# Shaping a nanobody against an OmpH family protein

The target was an OmpH family outer membrane protein from a Gammaproteobacteria bacterium, possibly a single domain of it. Its site was almost entirely helical, mixing hydrophobic side chains with charged ones.

Target sequence: MKNFTSGIWIMLSLALSLAAAPASASDFKIGYVNAARLIKEAPQALAASKKLEKEFAPRKKKLDASRAKIKKLEADLEKNALVMKEDARAKKEKELANLQRDWKRERAEVQEDYNVRRNEEIAKLEQEVYKAIVKHGEENKYDLIVRSDLILYANQKSDITDAILKRLGKK

Starting nanobody: QVQLVESGGGLVQAGDSLRLSCAASGRISSAYIMGWFRQAPGKERERVASISWSDGDTDYADSVKGRFTISRDNAKRTLYLQMNTLKPEDTAVYYCAAMFMGLPDYWGQGTQVTVSS

In silico complex, binder last:
């Protein structure tokens, strides 16, 4: 009587222990993402790049026209300086110096404005990437998603970068 | 990290053709616009041509339109510049660049092209 009941309780205890042990290790779902790759591979990044190019195209065209005018005046002075009257030559040399100064100033202003606009577009893209990561994590029941540059080691199957990139392609 | 290496430069006569290549040593991101730039002695570096790495959209400087053709081979990670009807004014060091949102992340070391009259 005693030995039969002891054997049943021992077998039940071992079965319950085995059933409980696997659950604690398999329930925590962690993913990681290469955020730098997402920023540079999202279709929104190429779209933003083309938008900036179009936005600045008129200013680039103006800079190119000013450069061409400078180049033409330089060539005129190089070819004809010895046959020009002194005051006509001096006037053209002053005009060239003014055009070069104005062109350098305008180019610097365009570059500064471009950097501001580029940073704004990158910030928008970062927000789109963040939202896509959060949505993916919620839908797929992730407990934690970590940026890959903060990780010393992770199994490649925990890499969700391609899944996020595919989501970004859907809009 | 991407390393860009240009090749195919040399000395040619006016009217000749030349083909430049740019080999990339690493992954080129799909949002990159690849470009050829040139710098003549005493001049500032200027954009010659660009191509969107992923969709192949091209753009050219007015000075080379109709004479130069940019192309790429995604599988070989290689950018090309076919330069036809070369002029002495095309003499420069030619650089390959990988650009993210209009700013270069990577430059090649350059290859010399000299066009004699």
């Amino acid at each position: 009587m005693k030995n039969f009941t002891s054997g049943i309780w021992i077998m039940l205890s071992l079965a319950l222990s085995l059933a409980a042990a696997p659950a604690s290790a398999s329930d925590f779902k962690i993913g990681y993402v290469n955020a730098a790759r997402l920023i540079k591979e999202a279709p929104q990044a190429l779209a933003a790049s083309k938008k900036l190019e179009k936005e600045f195209a008129p200013r680039k065209k103006k800079l190119d026209a000013s450069r061409a005018k400078i180049k033409k005046l330089e060539a005129d002075l190089e070819k004809n300086a010895l046959v020009m009257k002194e005051d006509a030559r001096a006037k053209k040399e002053k005009e060239l110096a003014n055009l070069q100064r104005d062109w350098k100033r305008e180019r610097a202003e365009v570059q500064e404005d471009y950097n501001v606009r580029r940073n704004e577009e990158i910030a928008k893209l970062e927000q789109e990437v963040y939202k896509a990561i959060v949505k993916h994590g919620e839908e797929n029941k992730y407990d934690l998603i970590v940026r890959s540059d903060l990780i010393l080691y992770a199994n490649q199957k925990s890499d969700i970068t391609d899944a996020i990139l595919k989501r970004l392609g859907k809009k | 990290q991407v390393q860009l290496v240009e090749s195919g430069g040399g000395l040619v006569q006016a009217g000749d053709s030349l083909r430049l290549s740019c080999a990339a040593s690493g992954r080129i991101s799909s949002a990159y616009i690849m470009g050829w730039f040139r710098q003549a002695p005493g001049k500032e570096r200027e954009r010659v041509a660009s191509i969107s790495w992923s969709d192949g959209d091209t753009d050219y400087a007015d000075s080379v339109k109709g004479r130069f053709t940019i192309s790429r081979d995604n599988a070989k990670r290689t950018l090309y510049l076919q330069m036809n009807t070369l002029k002495p004014e095309d003499t420069a060091v030619y650089y390959c660049a990988a650009m993210f949102m209009g700013l270069p992340d990577y430059w090649g070391q350059g290859t010399q092209v000299t066009v004699s009259s």

Residues are numbered sequentially along each chain, without an antibody numbering scheme. Nothing was measured: structures were predicted, and each effect came from comparing modelled interfaces. Every step mutated the parent sequence, the best design up to that point.

## The CDR loops and the target helices

Step 1 made F100D in CDR3, replacing a ring that lay against target I39, K40, A45 and I122. The modelled interface deteriorated sharply, and no reliable pose emerged. Placing a carboxylate in this largely nonpolar patch probably cost both packing and hydration.

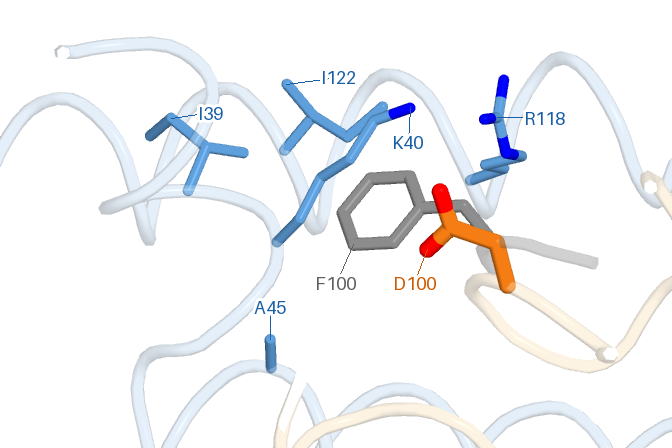
F100D beside target I39, K40, A45, R118 and I122, with the old side chain gray, the new one orange and target residues blue. The close-ups each come from a single predicted structure, whose polar contacts are dashed; some don't hold up in repeat predictions, and the text doesn't count them.

Step 2 combined S30V in CDR1 with D55Y in CDR2. S30 had hydrogen-bonded to the backbone of target E41, and D55 had formed a salt bridge with target K50. The pair was expected to reduce affinity. Valine only grazed the target, tyrosine rested on target L46 and K50, and binder D57 also lost its bridge to K50. The added packing apparently could not replace these polar bonds.

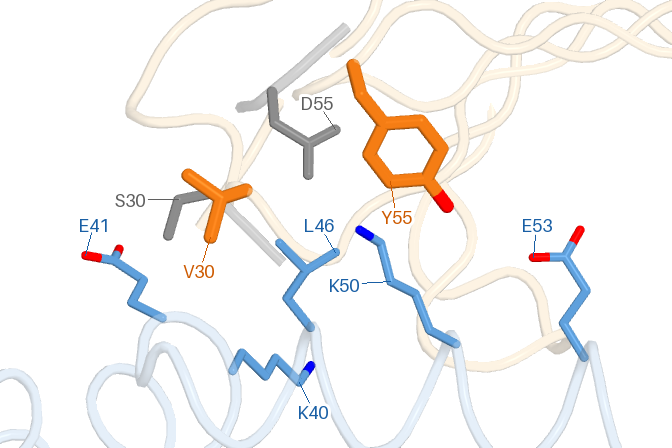
S30V and D55Y with target K40, E41, L46, K50 and E53.

Step 3 paired A31S with M101L. A31 had touched target K40, A45 and L46, while M101 lay against target A45, S49, R118 and I122. The modelled interface improved, and both mutations entered the parent sequence. Serine added a hydrogen bond to the K40 backbone. Leucine traded A45 for target A48 and L52, keeping its backbone bonds to target Y114 and R118. Either change could have helped.

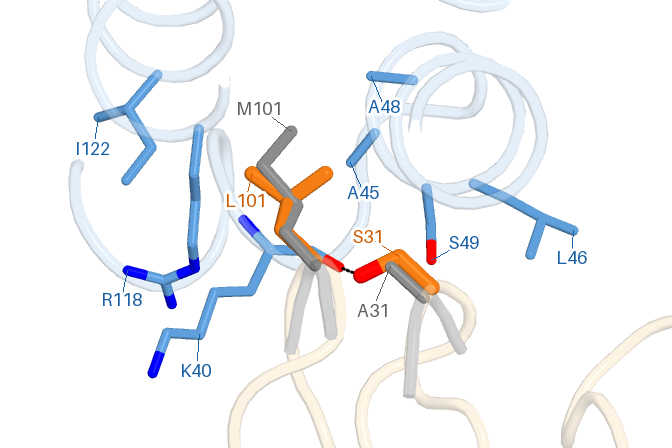
A31S and M101L with target K40, A45, L46, A48, S49, R118 and I122.

Step 4 introduced S52Y and F100M. S52 had only brushed target L46, whereas F100 packed against target I39 and K40. A large loss was predicted, with no dependable pose. Tyrosine may have crowded the interface, or flexible methionine may have been a poor substitute for the ring.

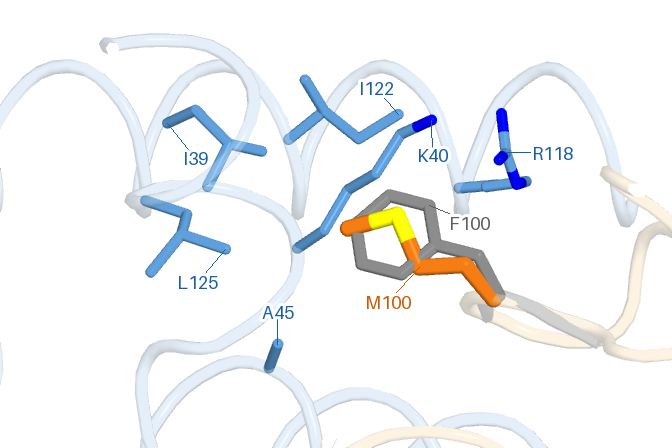
F100M with target I39, K40, A45, R118, I122 and L125.

## Around target R118 and K50

In step 5, L103R replaced a CDR3 leucine resting on target Y114 and R118. It was predicted to be neutral and was not kept. Arginine hydrogen-bonded to target N115 but brought its positive charge near R118, so the effects may have cancelled.

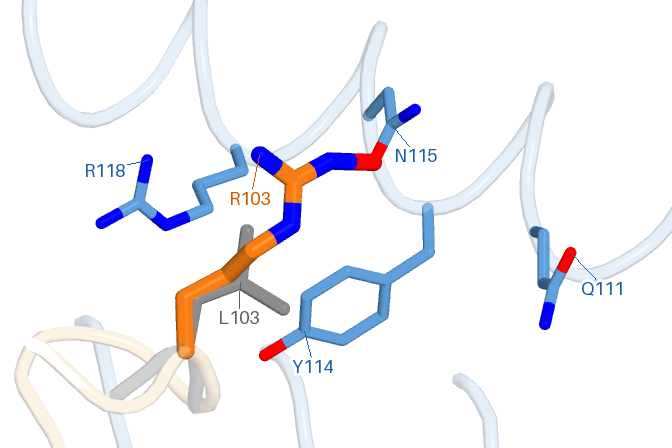
L103R with target Q111, Y114, N115 and R118.

Step 6, L101M, restored methionine where leucine had touched target A48, S49, L52, R118 and I122. Predicted binding was essentially unchanged, and leucine stayed. Methionine returned to target A45 and kept the same backbone bonds. Since the two residues performed alike, A31S probably supplied the gain in step 3.

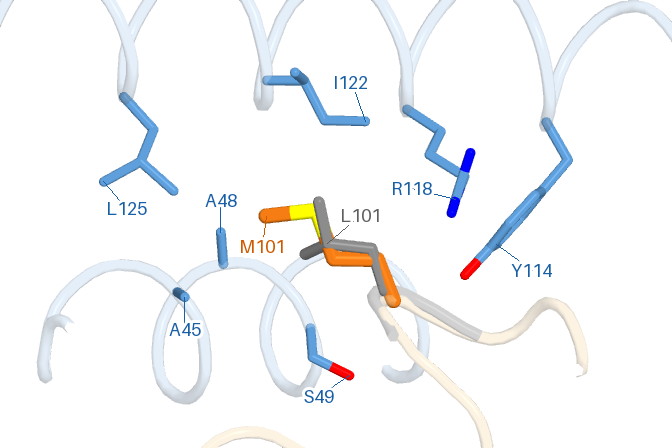
L101M with target A45, A48, S49, Y114, R118 and I122.

Step 7 made D55Y alone, removing the aspartate paired with target K50. This was predicted to diminish binding. Tyrosine again lay on target L46 and K50, the binder's D57 bridge again disappeared, and binder S30 and S31 each lost a hydrogen bond. D55Y could therefore account for the loss in step 2, suggesting that K50 needed an acidic partner here.

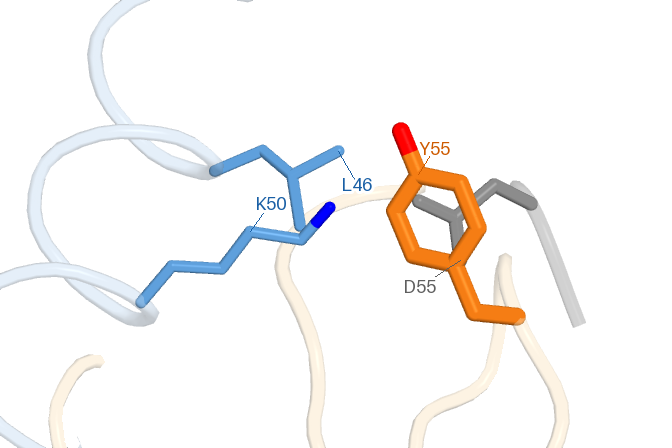
D55Y with target L46 and K50.

Step 8, L103I, reshaped the side chain lying on target Y114 and R118. The modelled interface held steady, and the parent sequence was retained. Isoleucine touched the same two residues, consistent with a position tolerant of different shapes.

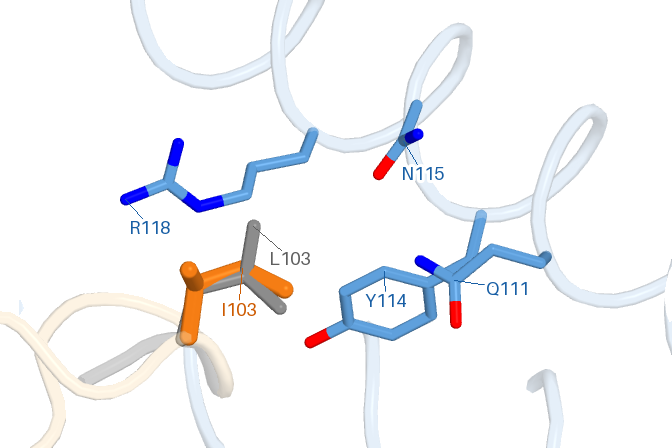
L103I with target Q111, Y114, N115 and R118.

## CDR3 and the hydrophobic patch

Step 9 combined M99W and P104G, at two positions without steady target contact. The pair was predicted to be strongly deleterious, and no trustworthy pose was found. Lost contacts could not explain this. Tryptophan's bulk or glycine's flexibility may have disturbed the shape of CDR3.

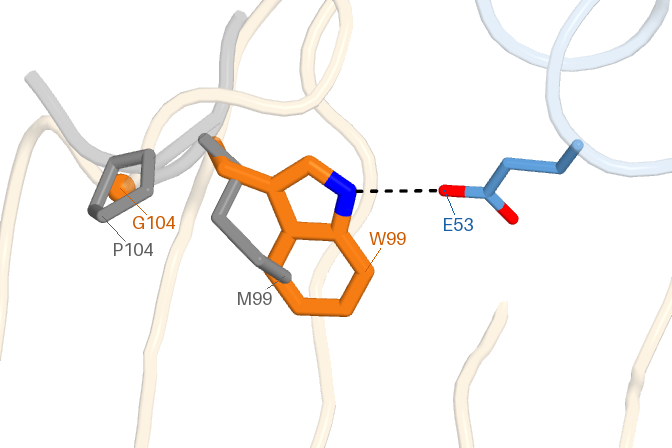
M99W and P104G with target E53.

Step 10, L101F, put a ring where leucine had packed against target A48, S49, L52, R118 and I122. Neither gain nor loss was predicted, so leucine remained. Phenylalanine reached target A45 and E121 but left L52, and binder L103 lost contact with target Y114. The larger side chain seemed mainly to redistribute packing.

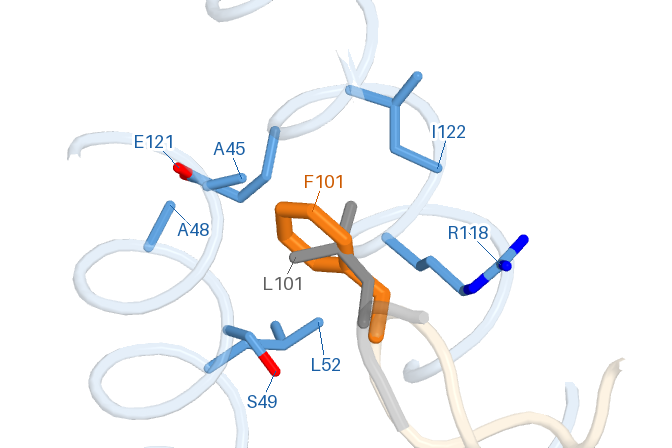
L101F with target A45, A48, S49, L52, R118, E121 and I122.

Step 11 made F100W, enlarging the ring that sat on target I39 and K40. It was expected to enhance affinity and joined the parent sequence. Tryptophan also reached target A45, I122 and L125 and hydrogen-bonded to the K40 backbone. Binder I33 now touched target L46, and the L101 backbone bonded to target S49. The indole, with its broad face and NH donor, probably filled the patch well enough to outweigh hydrogen bonds lost at binder S30 and S31.

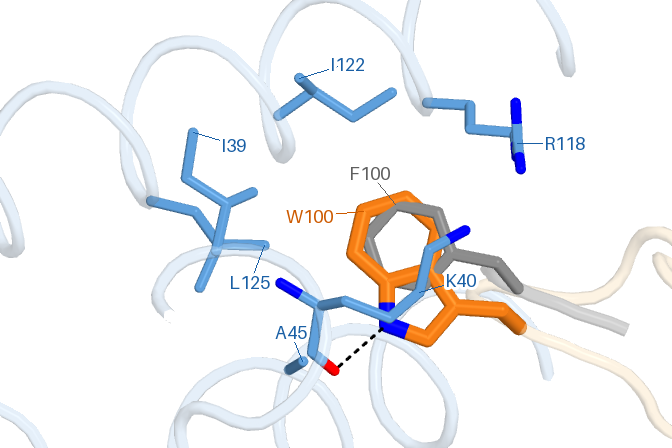
F100W with target I39, K40, A45, R118, I122 and L125.

In step 12, L101K replaced a leucine now nestled against target A48, L52, R118 and L125. The predicted loss was severe, leaving no credible pose. Leucine, methionine and phenylalanine had all fitted here, so the likely problem was a positive charge in a nonpolar pocket beside R118.

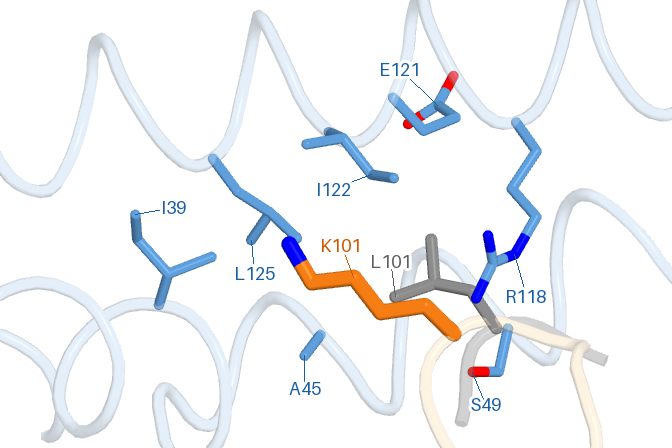
L101K laid onto the earlier design's pose, with target I39, A45, S49, R118, E121, I122 and L125.

## The surrounding loop contacts

Step 13 paired I33M with D57Y. I33 had packed against target L46, and D57 had formed a salt bridge with target K50. The modelled interface deteriorated. Methionine only skimmed target L46 and E53, and tyrosine hardly reached E53. Weaker packing, the missing charge pair or both could have been responsible.

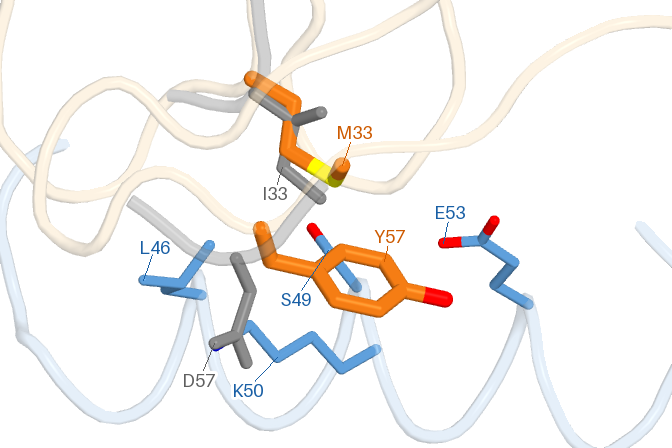
I33M and D57Y with target L46, S49, K50 and E53.

Step 14 combined I33P, at the contact with target L46, and L101F, in the pocket lined by target A48, L52, R118 and L125. This was expected to reduce affinity greatly, and the pose became uncertain. Proline, which restricts the backbone and lacks an amide hydrogen, was the likelier cause, since L101F had been neutral in step 10. That test preceded W100, however, so crowding between the two rings remained possible.

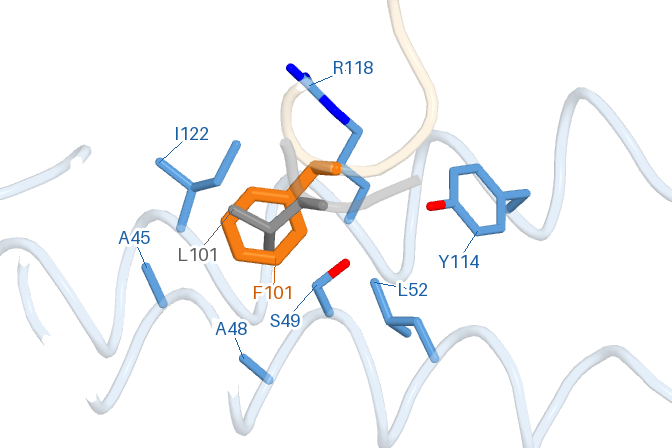
L101F with target A45, A48, S49, L52, Y114, R118 and I122.

Step 15 introduced Y32W and D57W, replacing a ring on target K40 and an acid paired with target K50. Together they were predicted to diminish binding drastically. W32 made no lasting contact, while W57 lay on target R67 and W103, far from its former partner. Binder R27 lost its bridge to target E41, and W100 left target L125. The nanobody appeared to have shifted, though neither mutation could be singled out.

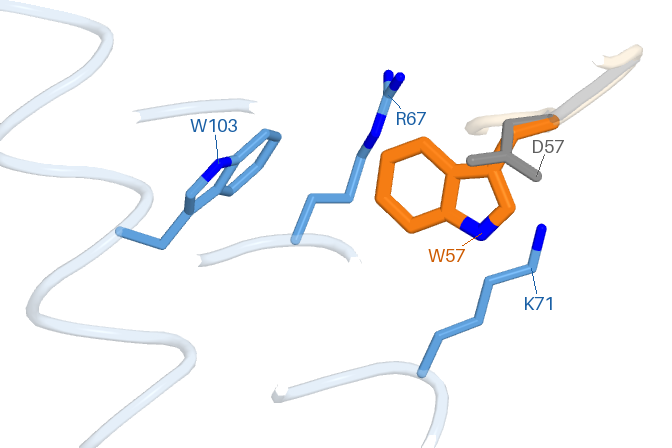
D57W with target R67, K71 and W103, the old binder laid onto the new pose.

Step 16, D105Y, replaced the CDR3 aspartate that formed a salt bridge with target K40. It was predicted to be deleterious. Tyrosine packed against K40 and hydrogen-bonded to target R118, and binder R47 gained a bridge to target E53. These additions apparently did not repay the lost charge pair.

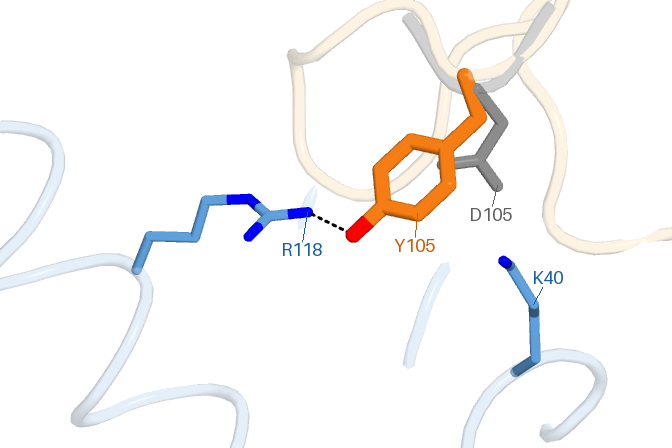
D105Y with target K40 and R118.

## The whole interface

The best design, from step 11, carried A31S, F100W and M101L. Its interface was modelled with confidence and represented a large predicted gain over the start.

Best sequence: QVQLVESGGGLVQAGDSLRLSCAASGRISSSYIMGWFRQAPGKERERVASISWSDGDTDYADSVKGRFTISRDNAKRTLYLQMNTLKPEDTAVYYCAAMWLGLPDYWGQGTQVTVSS

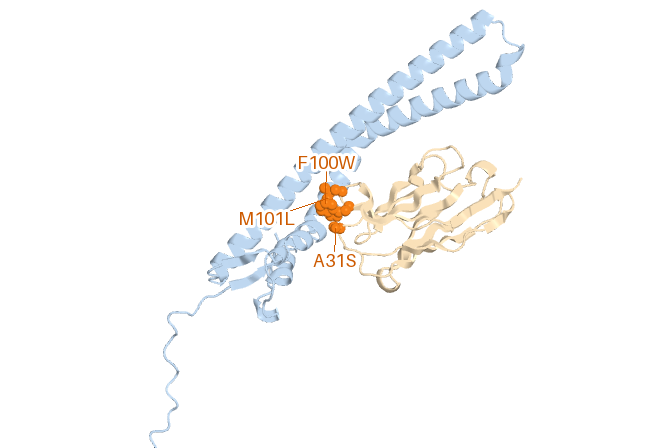
The final complex, with the target pale blue, the binder pale orange and side chains that differ from the start as orange spheres.

The predictions favored a hydrophobic CDR3 core. Binder position 100 did best with tryptophan, covering target I39, A45, I122 and L125 and bonding to the K40 backbone. Position 101 accepted leucine, methionine or phenylalanine alongside F100, while position 103 tolerated leucine, isoleucine or arginine. Around that core, the models favored serine at binder 31 and aspartates at 55 and 105, facing target K50 and K40. Less directly, they supported keeping binder Y32, I33 and D57.

The predictions argued against charged side chains at 100 or 101 and against trading the aspartates for aromatic rings. They also urged caution with proline at 33 and with changes to S52, M99 or P104, although these were tested only in pairs.